# Antibody Fv design against UPF0102 protein Csp1_11480

Target, UPF0102 protein Csp1_11480 from Corynebacterium: MDHHTATHSRNLRKVGASGEDTAAAWFTGRGYELLCRNYFTLRGEIDIILRTPESDPDHPALVFVEVKWRLDDRYGRGAEAVTPVKLAAMRHAAVRWLAENPRERTETLRFDVLDITEKEITHYEGVGEW

Starting Fv, numbered sequentially along each chain: VH: EVQLVQSGAEVKKPGASVKVSCKASGYTFTDHGIYWVRQAPGQGLEWIGEINPKSGFKNFNEKFKSRATLTVDTSTSTAYLELSSLRSEDTAVYYCARRDSLGYWGQGTLVTVSS VL: DIQMTQSPSSLSASVGDRVTITCKASQNIYEFLAWFQQKPGKAPKGLIYSASSLVSGVPSRFSGSGSGTDFTLTISSLQPEDFATYYCQQKFNIPRTFGQGTKVEIK

Folding the sequences together gives this model.
Amino acid sequence: MDHHTATHSRNLRKVGASGEDTAAAWFTGRGYELLCRNYFTLRGEIDIILRTPESDPDHPALVFVEVKWRLDDRYGRGAEAVTPVKLAAMRHAAVRWLAENPRERTETLRFDVLDITEKEITHYEGVGEW
Amino acid sequence: EVQLVQSGAEVKKPGASVKVSCKASGYTFTDHGIYWVRQAPGQGLEWIGEINPKSGFKNFNEKFKSRATLTVDTSTSTAYLELSSLRSEDTAVYYCARRDSLGYWGQGTLVTVSS
Amino acid sequence: DIQMTQSPSSLSASVGDRVTITCKASQNIYEFLAWFQQKPGKAPKGLIYSASSLVSGVPSRFSGSGSGTDFTLTISSLQPEDFATYYCQQKFNIPRTFGQGTKVEIK
Repeated sequence: MDHHTATHSRNLRKVGASGEDTAAAWFTGRGYELLCRNYFTLRGEIDIILRTPESDPDHPALVFVEVKWRLDDRYGRGAEAVTPVKLAAMRHAAVRWLAENPRERTETLRFDVLDITEKEITHYEGVGEW
Repeated sequence: EVQLVQSGAEVKKPGASVKVSCKASGYTFTDHGIYWVRQAPGQGLEWIGEINPKSGFKNFNEKFKSRATLTVDTSTSTAYLELSSLRSEDTAVYYCARRDSLGYWGQGTLVTVSS
Repeated sequence: DIQMTQSPSSLSASVGDRVTITCKASQNIYEFLAWFQQKPGKAPKGLIYSASSLVSGVPSRFSGSGSGTDFTLTISSLQPEDFATYYCQQKFNIPRTFGQGTKVEIK
């Protein structure tokens, strides 16, 4: 039982018991199918892995999500965007996950960011190319 | 100190386009997102969309997505809303506001669409 | 889209009255709710964020409460400058959506 994202939940008291749970519920409430949380490798991690709903123009797609939990209301460089280094690490983790889950593979793969502050949640679709 | 100053009122015919500007001062422009909100006369508030001036990412209310264009010019610290294919129901006051900061709104721009 | 429904649509009150306005969301928005005040001809002004946190510079007679789907704005002792229209807004989903507004008028 691995709860590596427990640190995220401690930083967002106003989002209830866990900001991670809020992020997962945000996606599933919009029709996404939750496939995995907190996927870790030695070289990268992915906070949430989902399949798109039919309403998503990219459907059917797998979506690899970085959840950003911020108390600061300013955009920092890369705070809501994935840096090239981070994206490379996420791609490494995604490749490993796909190798472990070949039946889930879709033709379209997408990287998204869910940016959570104490005031609002913002979804950034397609922050990096596969 | 922090100010968002919008362009002046516009009168347009149906089918035309309008471009509203929102010039920011008193802060680092690329540090904060810009919301666009409108209010038809005697009506409530309607969120149009937002833009992240650092990354260029945008989110839209689907109602406006086919007709609205959000842009920024970081060299002049100015955000723009362009709304095309105007209809009479687009008559409204259009506001820019800083995202995640509830106290910084532009003064509003009245756009009147009439034949 | 998440529908936000305010009650009442309008009310009349006297200076000194305690005023309570409610806002209901069509789905769980946790605490991602803001309250705004708007006077005629002016831009909205933020009062409350995150359901209960007071915006800097807003008088302490304003308070917010609630989570999930049911939210309340309270003005503990209404002042002459508080006669305005009040809006709630959810910031949980795109698009951001507002309640229809509650007009607070002098009795």

All structures and binding effects here are computed, not measured, and may be mistaken.

## Candidate 1

VL Ser53Trp replaces a CDR-L2 serine that has no stable target contact. The variant's predicted affinity is essentially maintained. Trp53 rests against target Arg10 and a few contacts appear elsewhere, while VL Tyr49 loses its packing on target Glu118. These changes may offset one another, and the starting design remains the parent.

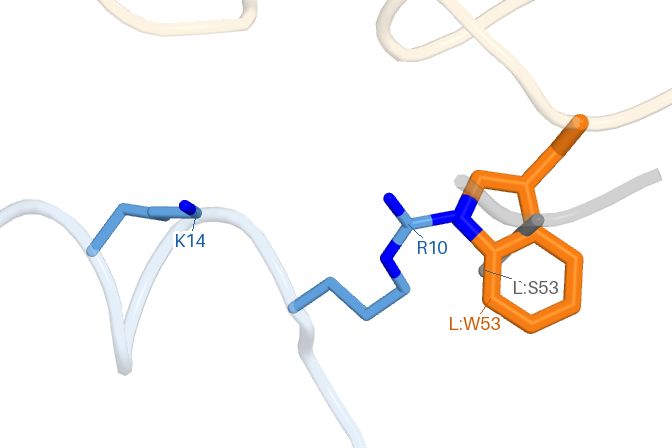
VL Ser53Trp with target Arg10 and Lys14, showing the old side chain in gray, the new in orange and target residues in blue. Each close-up shows one of several predicted models, with close polar atoms joined by dashes; the text counts only contacts that most of the models share.

## Candidate 2

VH Lys54Asn/VH Asp100Tyr/VL Arg96Trp changes three contacting residues. Lys54 hydrogen-bonds to the backbone of target Tyr75, Asp100 lies against target Asp73 and Lys119, and Arg96 hydrogen-bonds to target Thr122 and the Ile121 backbone. Predicted binding, given these substitutions, drops sharply. No reliable pose emerges. Two bulky aromatics may crowd a polar interface, but the effects cannot be separated.

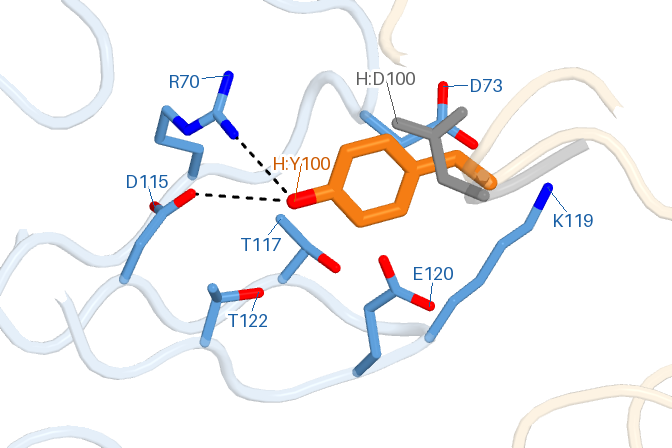
VH Asp100Tyr with target Asp73, Lys119 and Glu120.

## Candidate 3

VL Phe92Trp enlarges a CDR-L3 ring that packs against target Trp26 and Ile121. Consider its computed effect: it tends to leave binding alone. Trp92 keeps both contacts and the backbone hydrogen bond to Trp26, so either aromatic seems to cover this hydrophobic patch. The parent keeps phenylalanine.

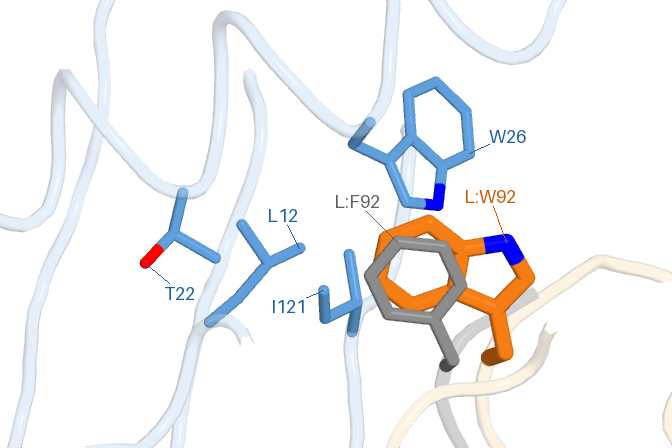
VL Phe92Trp with target Trp26 and Ile121.

## Candidate 4

VL Glu31Trp alters a CDR-L1 position with no lasting target contact. Bearing this substitution, the binder is predicted to bind less strongly. Trp31 only grazes target Glu118, and VH Lys54 loses its hydrogen bond to target Tyr75. The large ring apparently finds little to bury itself against, and it is not kept.

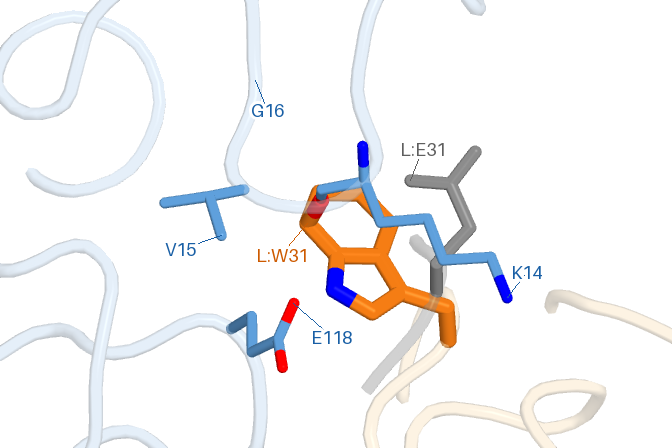
VL Glu31Trp with target Lys14 and Glu118.

## Candidate 5

VL Phe32Tyr adds a hydroxyl to a CDR-L1 ring lying against target Thr22, Ile116, Lys119, Glu120 and Ile121. The prediction: a better binder, and the new parent.

Tyr32 retains the packing on Lys119 through Ile121 but leaves Thr22 and Ile116. VL Arg96 gains a salt bridge to target Glu120, although this also forms in candidates 3 and 4 without overall benefit. The contacts alone do not explain the gain, but the hydroxyl may suit the exposed backbone of this target loop.

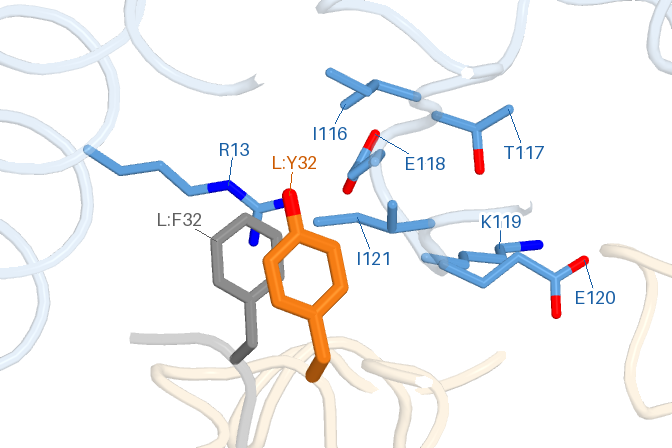
VL Phe32Tyr with target Thr117, Lys119, Glu120 and Ile121.

## Candidate 6

VH Gly33Pro/VL Tyr32Phe/VL Arg96Lys restores the original VL ring and changes two other sites. Gly33 has no consistent contact, Tyr32 covers target Lys119 through Ile121, and Arg96 engages target Glu120, Ile121 and Thr122. The variant's predicted affinity decreases.

The pose shifts. Phe32 regains its earlier contacts, Pro33 adds none, and Lys96 holds Glu120 and Ile121 but misses Thr122. Undoing candidate 5 probably contributes, as may lysine's more limited hydrogen bonding.

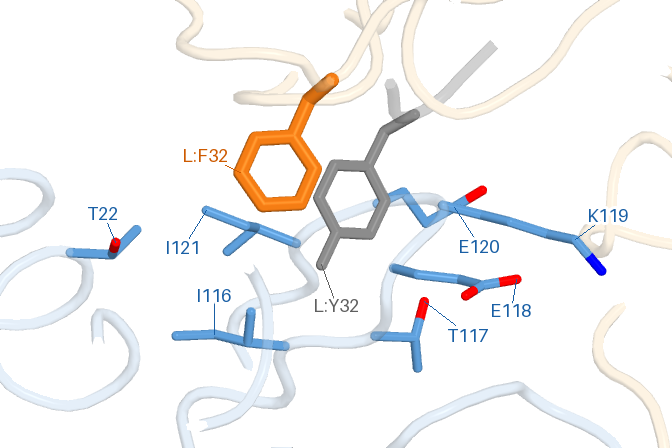
VL Tyr32Phe with target Thr22, Ile116 and Ile121.

## Candidate 7

VL Tyr32Ile puts a branched aliphatic side chain where the ring meets target Lys119, Glu120 and Ile121. Modelled binding drops steeply, and the complex cannot be placed with confidence. Since phenylalanine and tyrosine both support a pose, the loop probably needs a broad, flat ring rather than hydrophobicity alone.

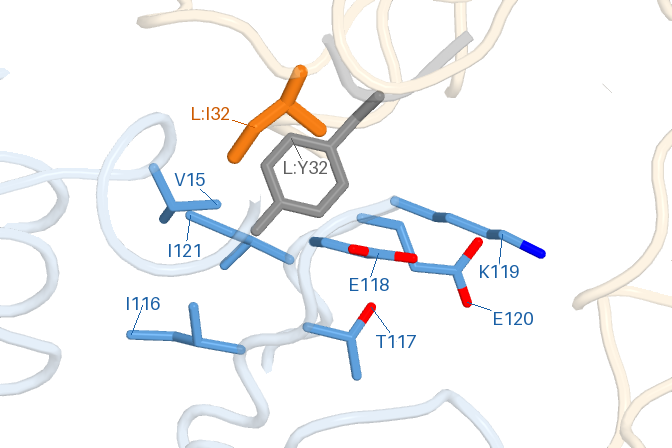
VL Tyr32Ile with target Lys119, Glu120 and Ile121.

## Candidate 8

VH Phe57Ile/VL Tyr32Ser/VL Phe92Tyr changes three aromatics. Phe57 sits on target Tyr124 and Val127, Tyr32 on target Lys119 through Ile121, and Phe92 on target Trp26 and Ile121. Together they are expected to worsen binding greatly. No dependable pose results. Losing the ring at VL 32 could be enough, judging from candidate 7, though the other substitutions may contribute.

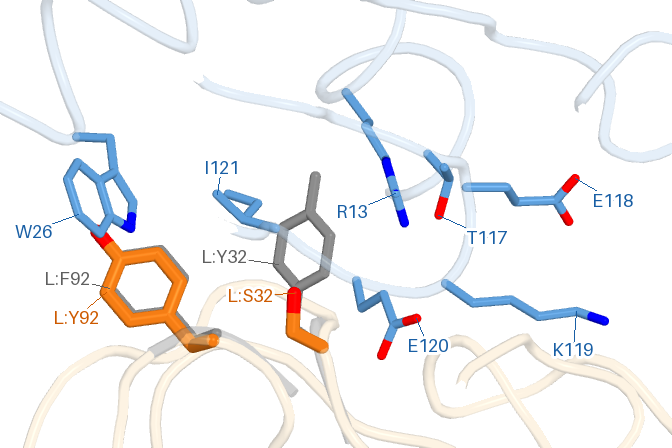
VL Tyr32Ser and VL Phe92Tyr, overlaid on the parent's pose, with target Trp26, Lys119 and Ile121.

## Candidate 9

VH Asp100His removes a CDR-H3 negative charge close to target Asp73 and Glu120. The aspartate also hydrogen-bonds to target Thr117 and, through backbone, to Lys119. With histidine, the binder is predicted to bind less strongly.

His100 hydrogen-bonds to both acids and packs more widely, but the Thr117 and Lys119 hydrogen bonds disappear. Those bonds, or aspartate's compact shape, may matter more than relieving charge repulsion. Asp100 stays.

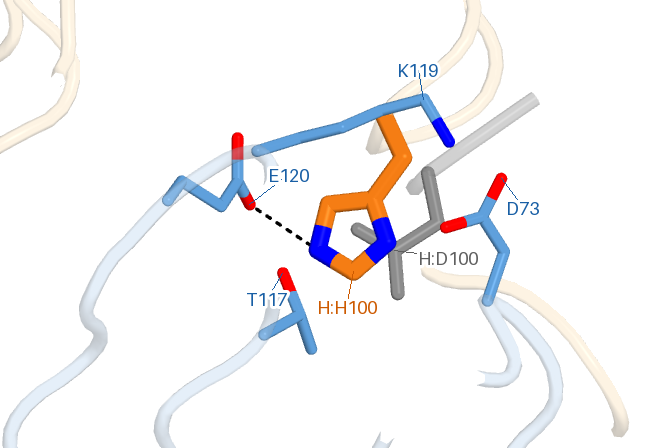
VH Asp100His with target Asp73, Thr117, Lys119 and Glu120.

## Candidate 10

VL Asn93Asp adds a charge to a CDR-L3 residue that hydrogen-bonds to target Arg30 in the parent. The computed result: no appreciable change in binding. Asp93 packs against Arg30 and forms a salt bridge, whose benefit may be cancelled by the cost of shedding water. The parent is unchanged.

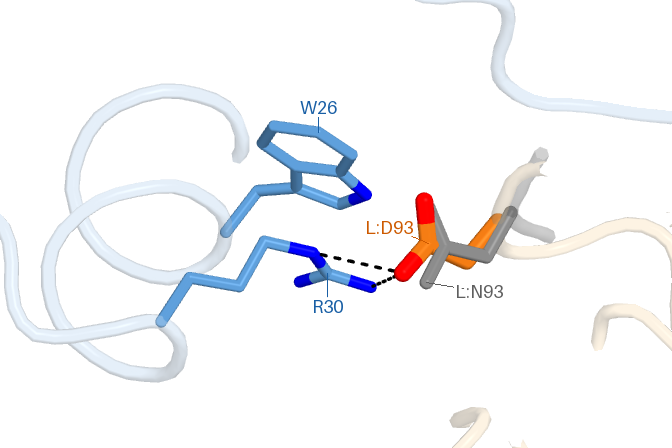
VL Asn93Asp with target Trp26 and Arg30.

## Candidate 11

VL Phe92Asn swaps the ring against target Trp26 and Ile121 for a small amide. The variant's predicted affinity decreases greatly, with no trustworthy pose. Alongside the tolerated tryptophan of candidate 3, this suggests that the patch needs a large nonpolar surface.

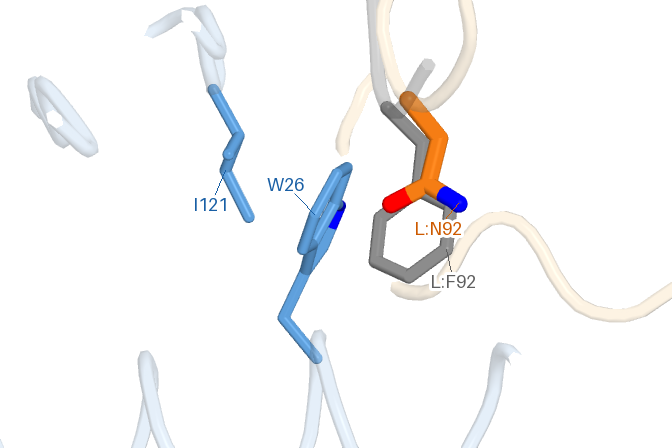
VL Phe92Asn, overlaid on the parent's pose, with target Trp26 and Ile121.

## Candidate 12

VH Tyr35Asn/Glu50Asp/Ser101Trp shortens two side chains and enlarges a third. Tyr35 hydrogen-bonds to target Glu120, while Glu50 and Ser101 just brush target Thr122 and Lys119, respectively. Predicted binding, given these changes, drops.

Asn35 no longer reaches the target, Asp50 remains marginal, and Trp101 packs against Lys119. The lost Glu120 hydrogen bond is a plausible cause, though it is not tested alone.

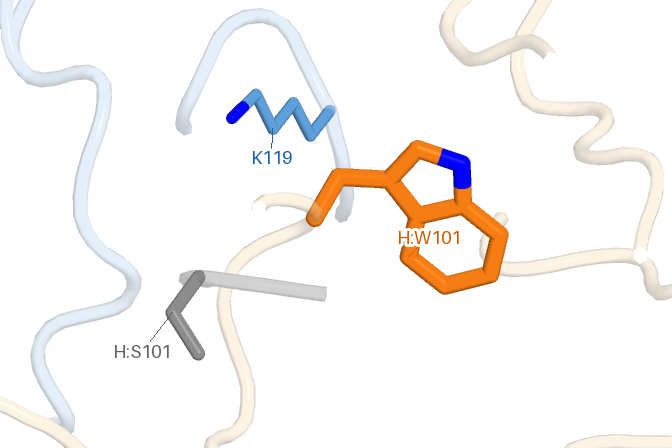
VH Ser101Trp with target Lys119.

## Candidate 13

VH Arg99Lys/VL Glu31Ser/VL Asn93Asp touches three loops. Arg99 forms salt bridges with target Asp115 and Glu120 and hydrogen-bonds to target Thr122 and Tyr124. Glu31 skims target Arg13, and Asn93 hydrogen-bonds to target Arg30. The combination tends to improve predicted binding, and it becomes the parent.

Lys99 keeps the Glu120 packing and Thr122 hydrogen bond but gives up both salt bridges and the Tyr124 bond. Ser31 makes no stable contact, and Asp93 pairs with Arg30. Because Asp93 alone was neutral, the gain probably involves one or both of the other substitutions, but the contacts do not reveal how.

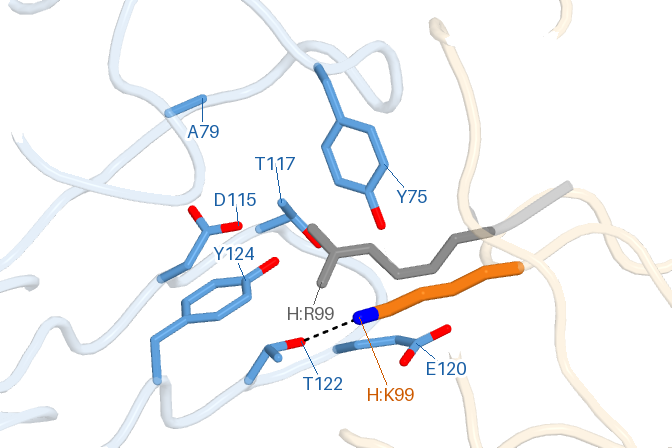
VH Arg99Lys with target Asp115, Glu120, Thr122 and Tyr124.

## Candidate 14

VH His32Tyr/VH Gly103Ile/VL Val55Gln changes a CDR-H1 histidine that rests on target Arg74, plus two residues without steady contacts. Bearing these substitutions, the binder is expected to bind with about the same strength.

VH Tyr32 extends its packing to target Asp73, while Ile103 and Gln55 stay uninvolved. VH Asp100 loses a backbone hydrogen bond to target Glu120, perhaps offsetting the added packing. None is carried forward.

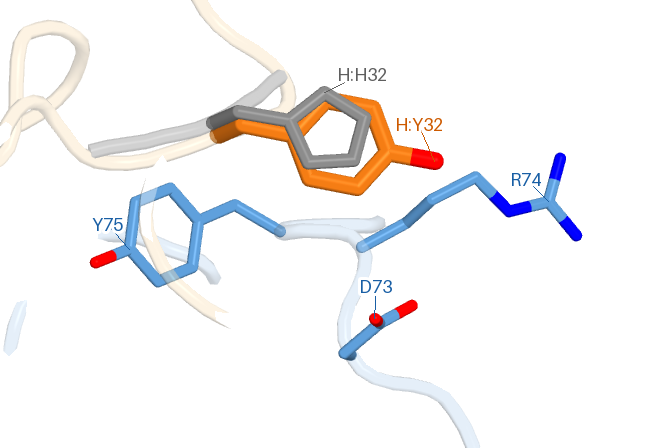
VH His32Tyr with target Asp73 and Arg74.

## Candidate 15

VH His32Tyr/VL Tyr30Asp/VL Ile94Thr again replaces the histidine on target Arg74, now with two VL residues that lack persistent contacts. The prediction: a much worse binder, without a credible pose. VH His32Tyr was tolerated in candidate 14, so suspicion falls on the VL substitutions. They might disturb the loops presenting VL Tyr32 and Phe92, but direct contacts offer no explanation.

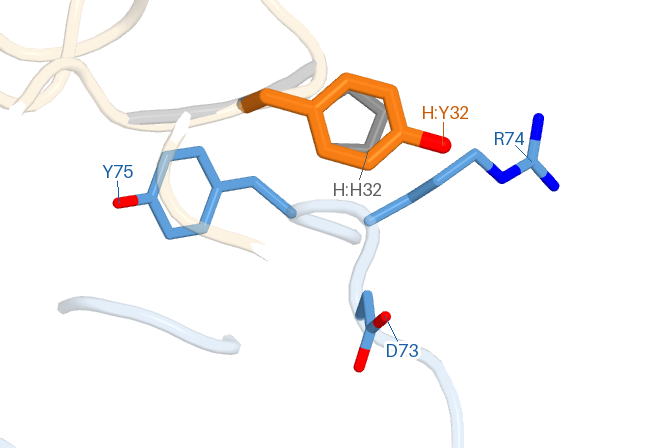
VH His32Tyr, overlaid on the parent's pose, with target Asp73, Arg74 and Tyr75.

## Candidate 16

VH Asn52Arg/VH Phe57Tyr/VL Arg96Asn alters both chains. Asn52 packs on target Tyr75, Phe57 on target Tyr124 and Val127, and Arg96 bonds with target Glu120, Ile121 and Thr122. The variant's predicted affinity decreases sharply.

Arg52 forms a salt bridge with target Glu80, and Tyr57 hydrogen-bonds to the backbone of target Glu125. However, Asn96 loses hold of the target, and VH Tyr35 loses its bond to Glu120. New peripheral contacts apparently cannot repay these central losses.

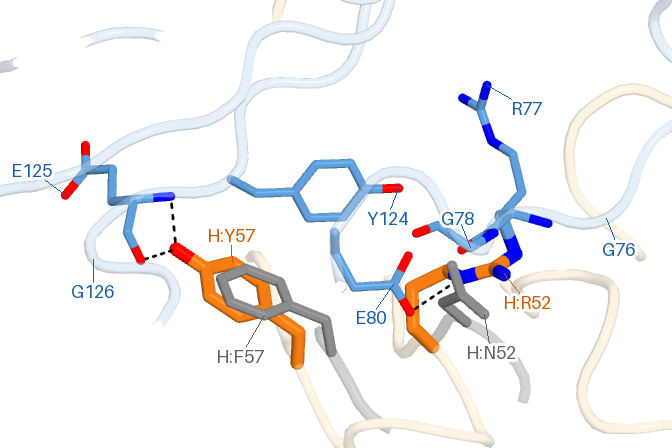
VH Asn52Arg and VH Phe57Tyr with target Glu80, Tyr124 and Glu125.

## What the predictions favor

The best design is candidate 13, which carries VH Arg99Lys and VL Glu31Ser/Phe32Tyr/Asn93Asp. It is predicted to bind far better than the start, with a moderately confident interface.

Final sequence: VH: EVQLVQSGAEVKKPGASVKVSCKASGYTFTDHGIYWVRQAPGQGLEWIGEINPKSGFKNFNEKFKSRATLTVDTSTSTAYLELSSLRSEDTAVYYCARKDSLGYWGQGTLVTVSS VL: DIQMTQSPSSLSASVGDRVTITCKASQNIYSYLAWFQQKPGKAPKGLIYSASSLVSGVPSRFSGSGSGTDFTLTISSLQPEDFATYYCQQKFDIPRTFGQGTKVEIK

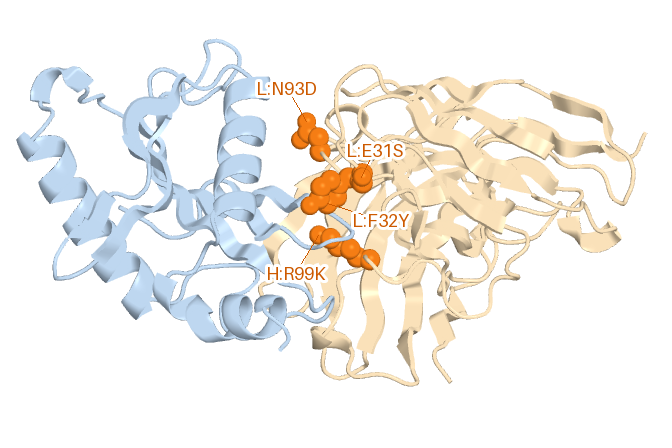
The final complex, with the target pale blue, the binder pale orange and side chains that differ from the start as orange spheres.

The predictions favor two aromatic anchors. VL 32 prefers tyrosine, which covers target Lys119 through Ile121 and, in the final model, hydrogen-bonds to the Thr117 backbone. VL 92 accepts phenylalanine or tryptophan against target Trp26 and Ile121.

Target Glu120 is the polar center, met by VH Tyr35, VH Lys99, VL Lys91 and VL Arg96. Arginine appears best suited to VL 96, where it also bonds to target Ile121 and Thr122, although it was only replaced in combinations. VH 100 favors aspartate over histidine despite the nearby acids. At the edges, VH Phe57 covers target Tyr124 and Val127, and either asparagine or aspartate at VL 93 suits target Arg30.

The predictions argue against removing either VL anchor ring, shortening the side chains that reach Glu120 from VH 35 and VL 96, or placing tryptophan at VL 31. Extra contacts do not reliably improve modelled binding, and residues without contacts are not necessarily safe to change.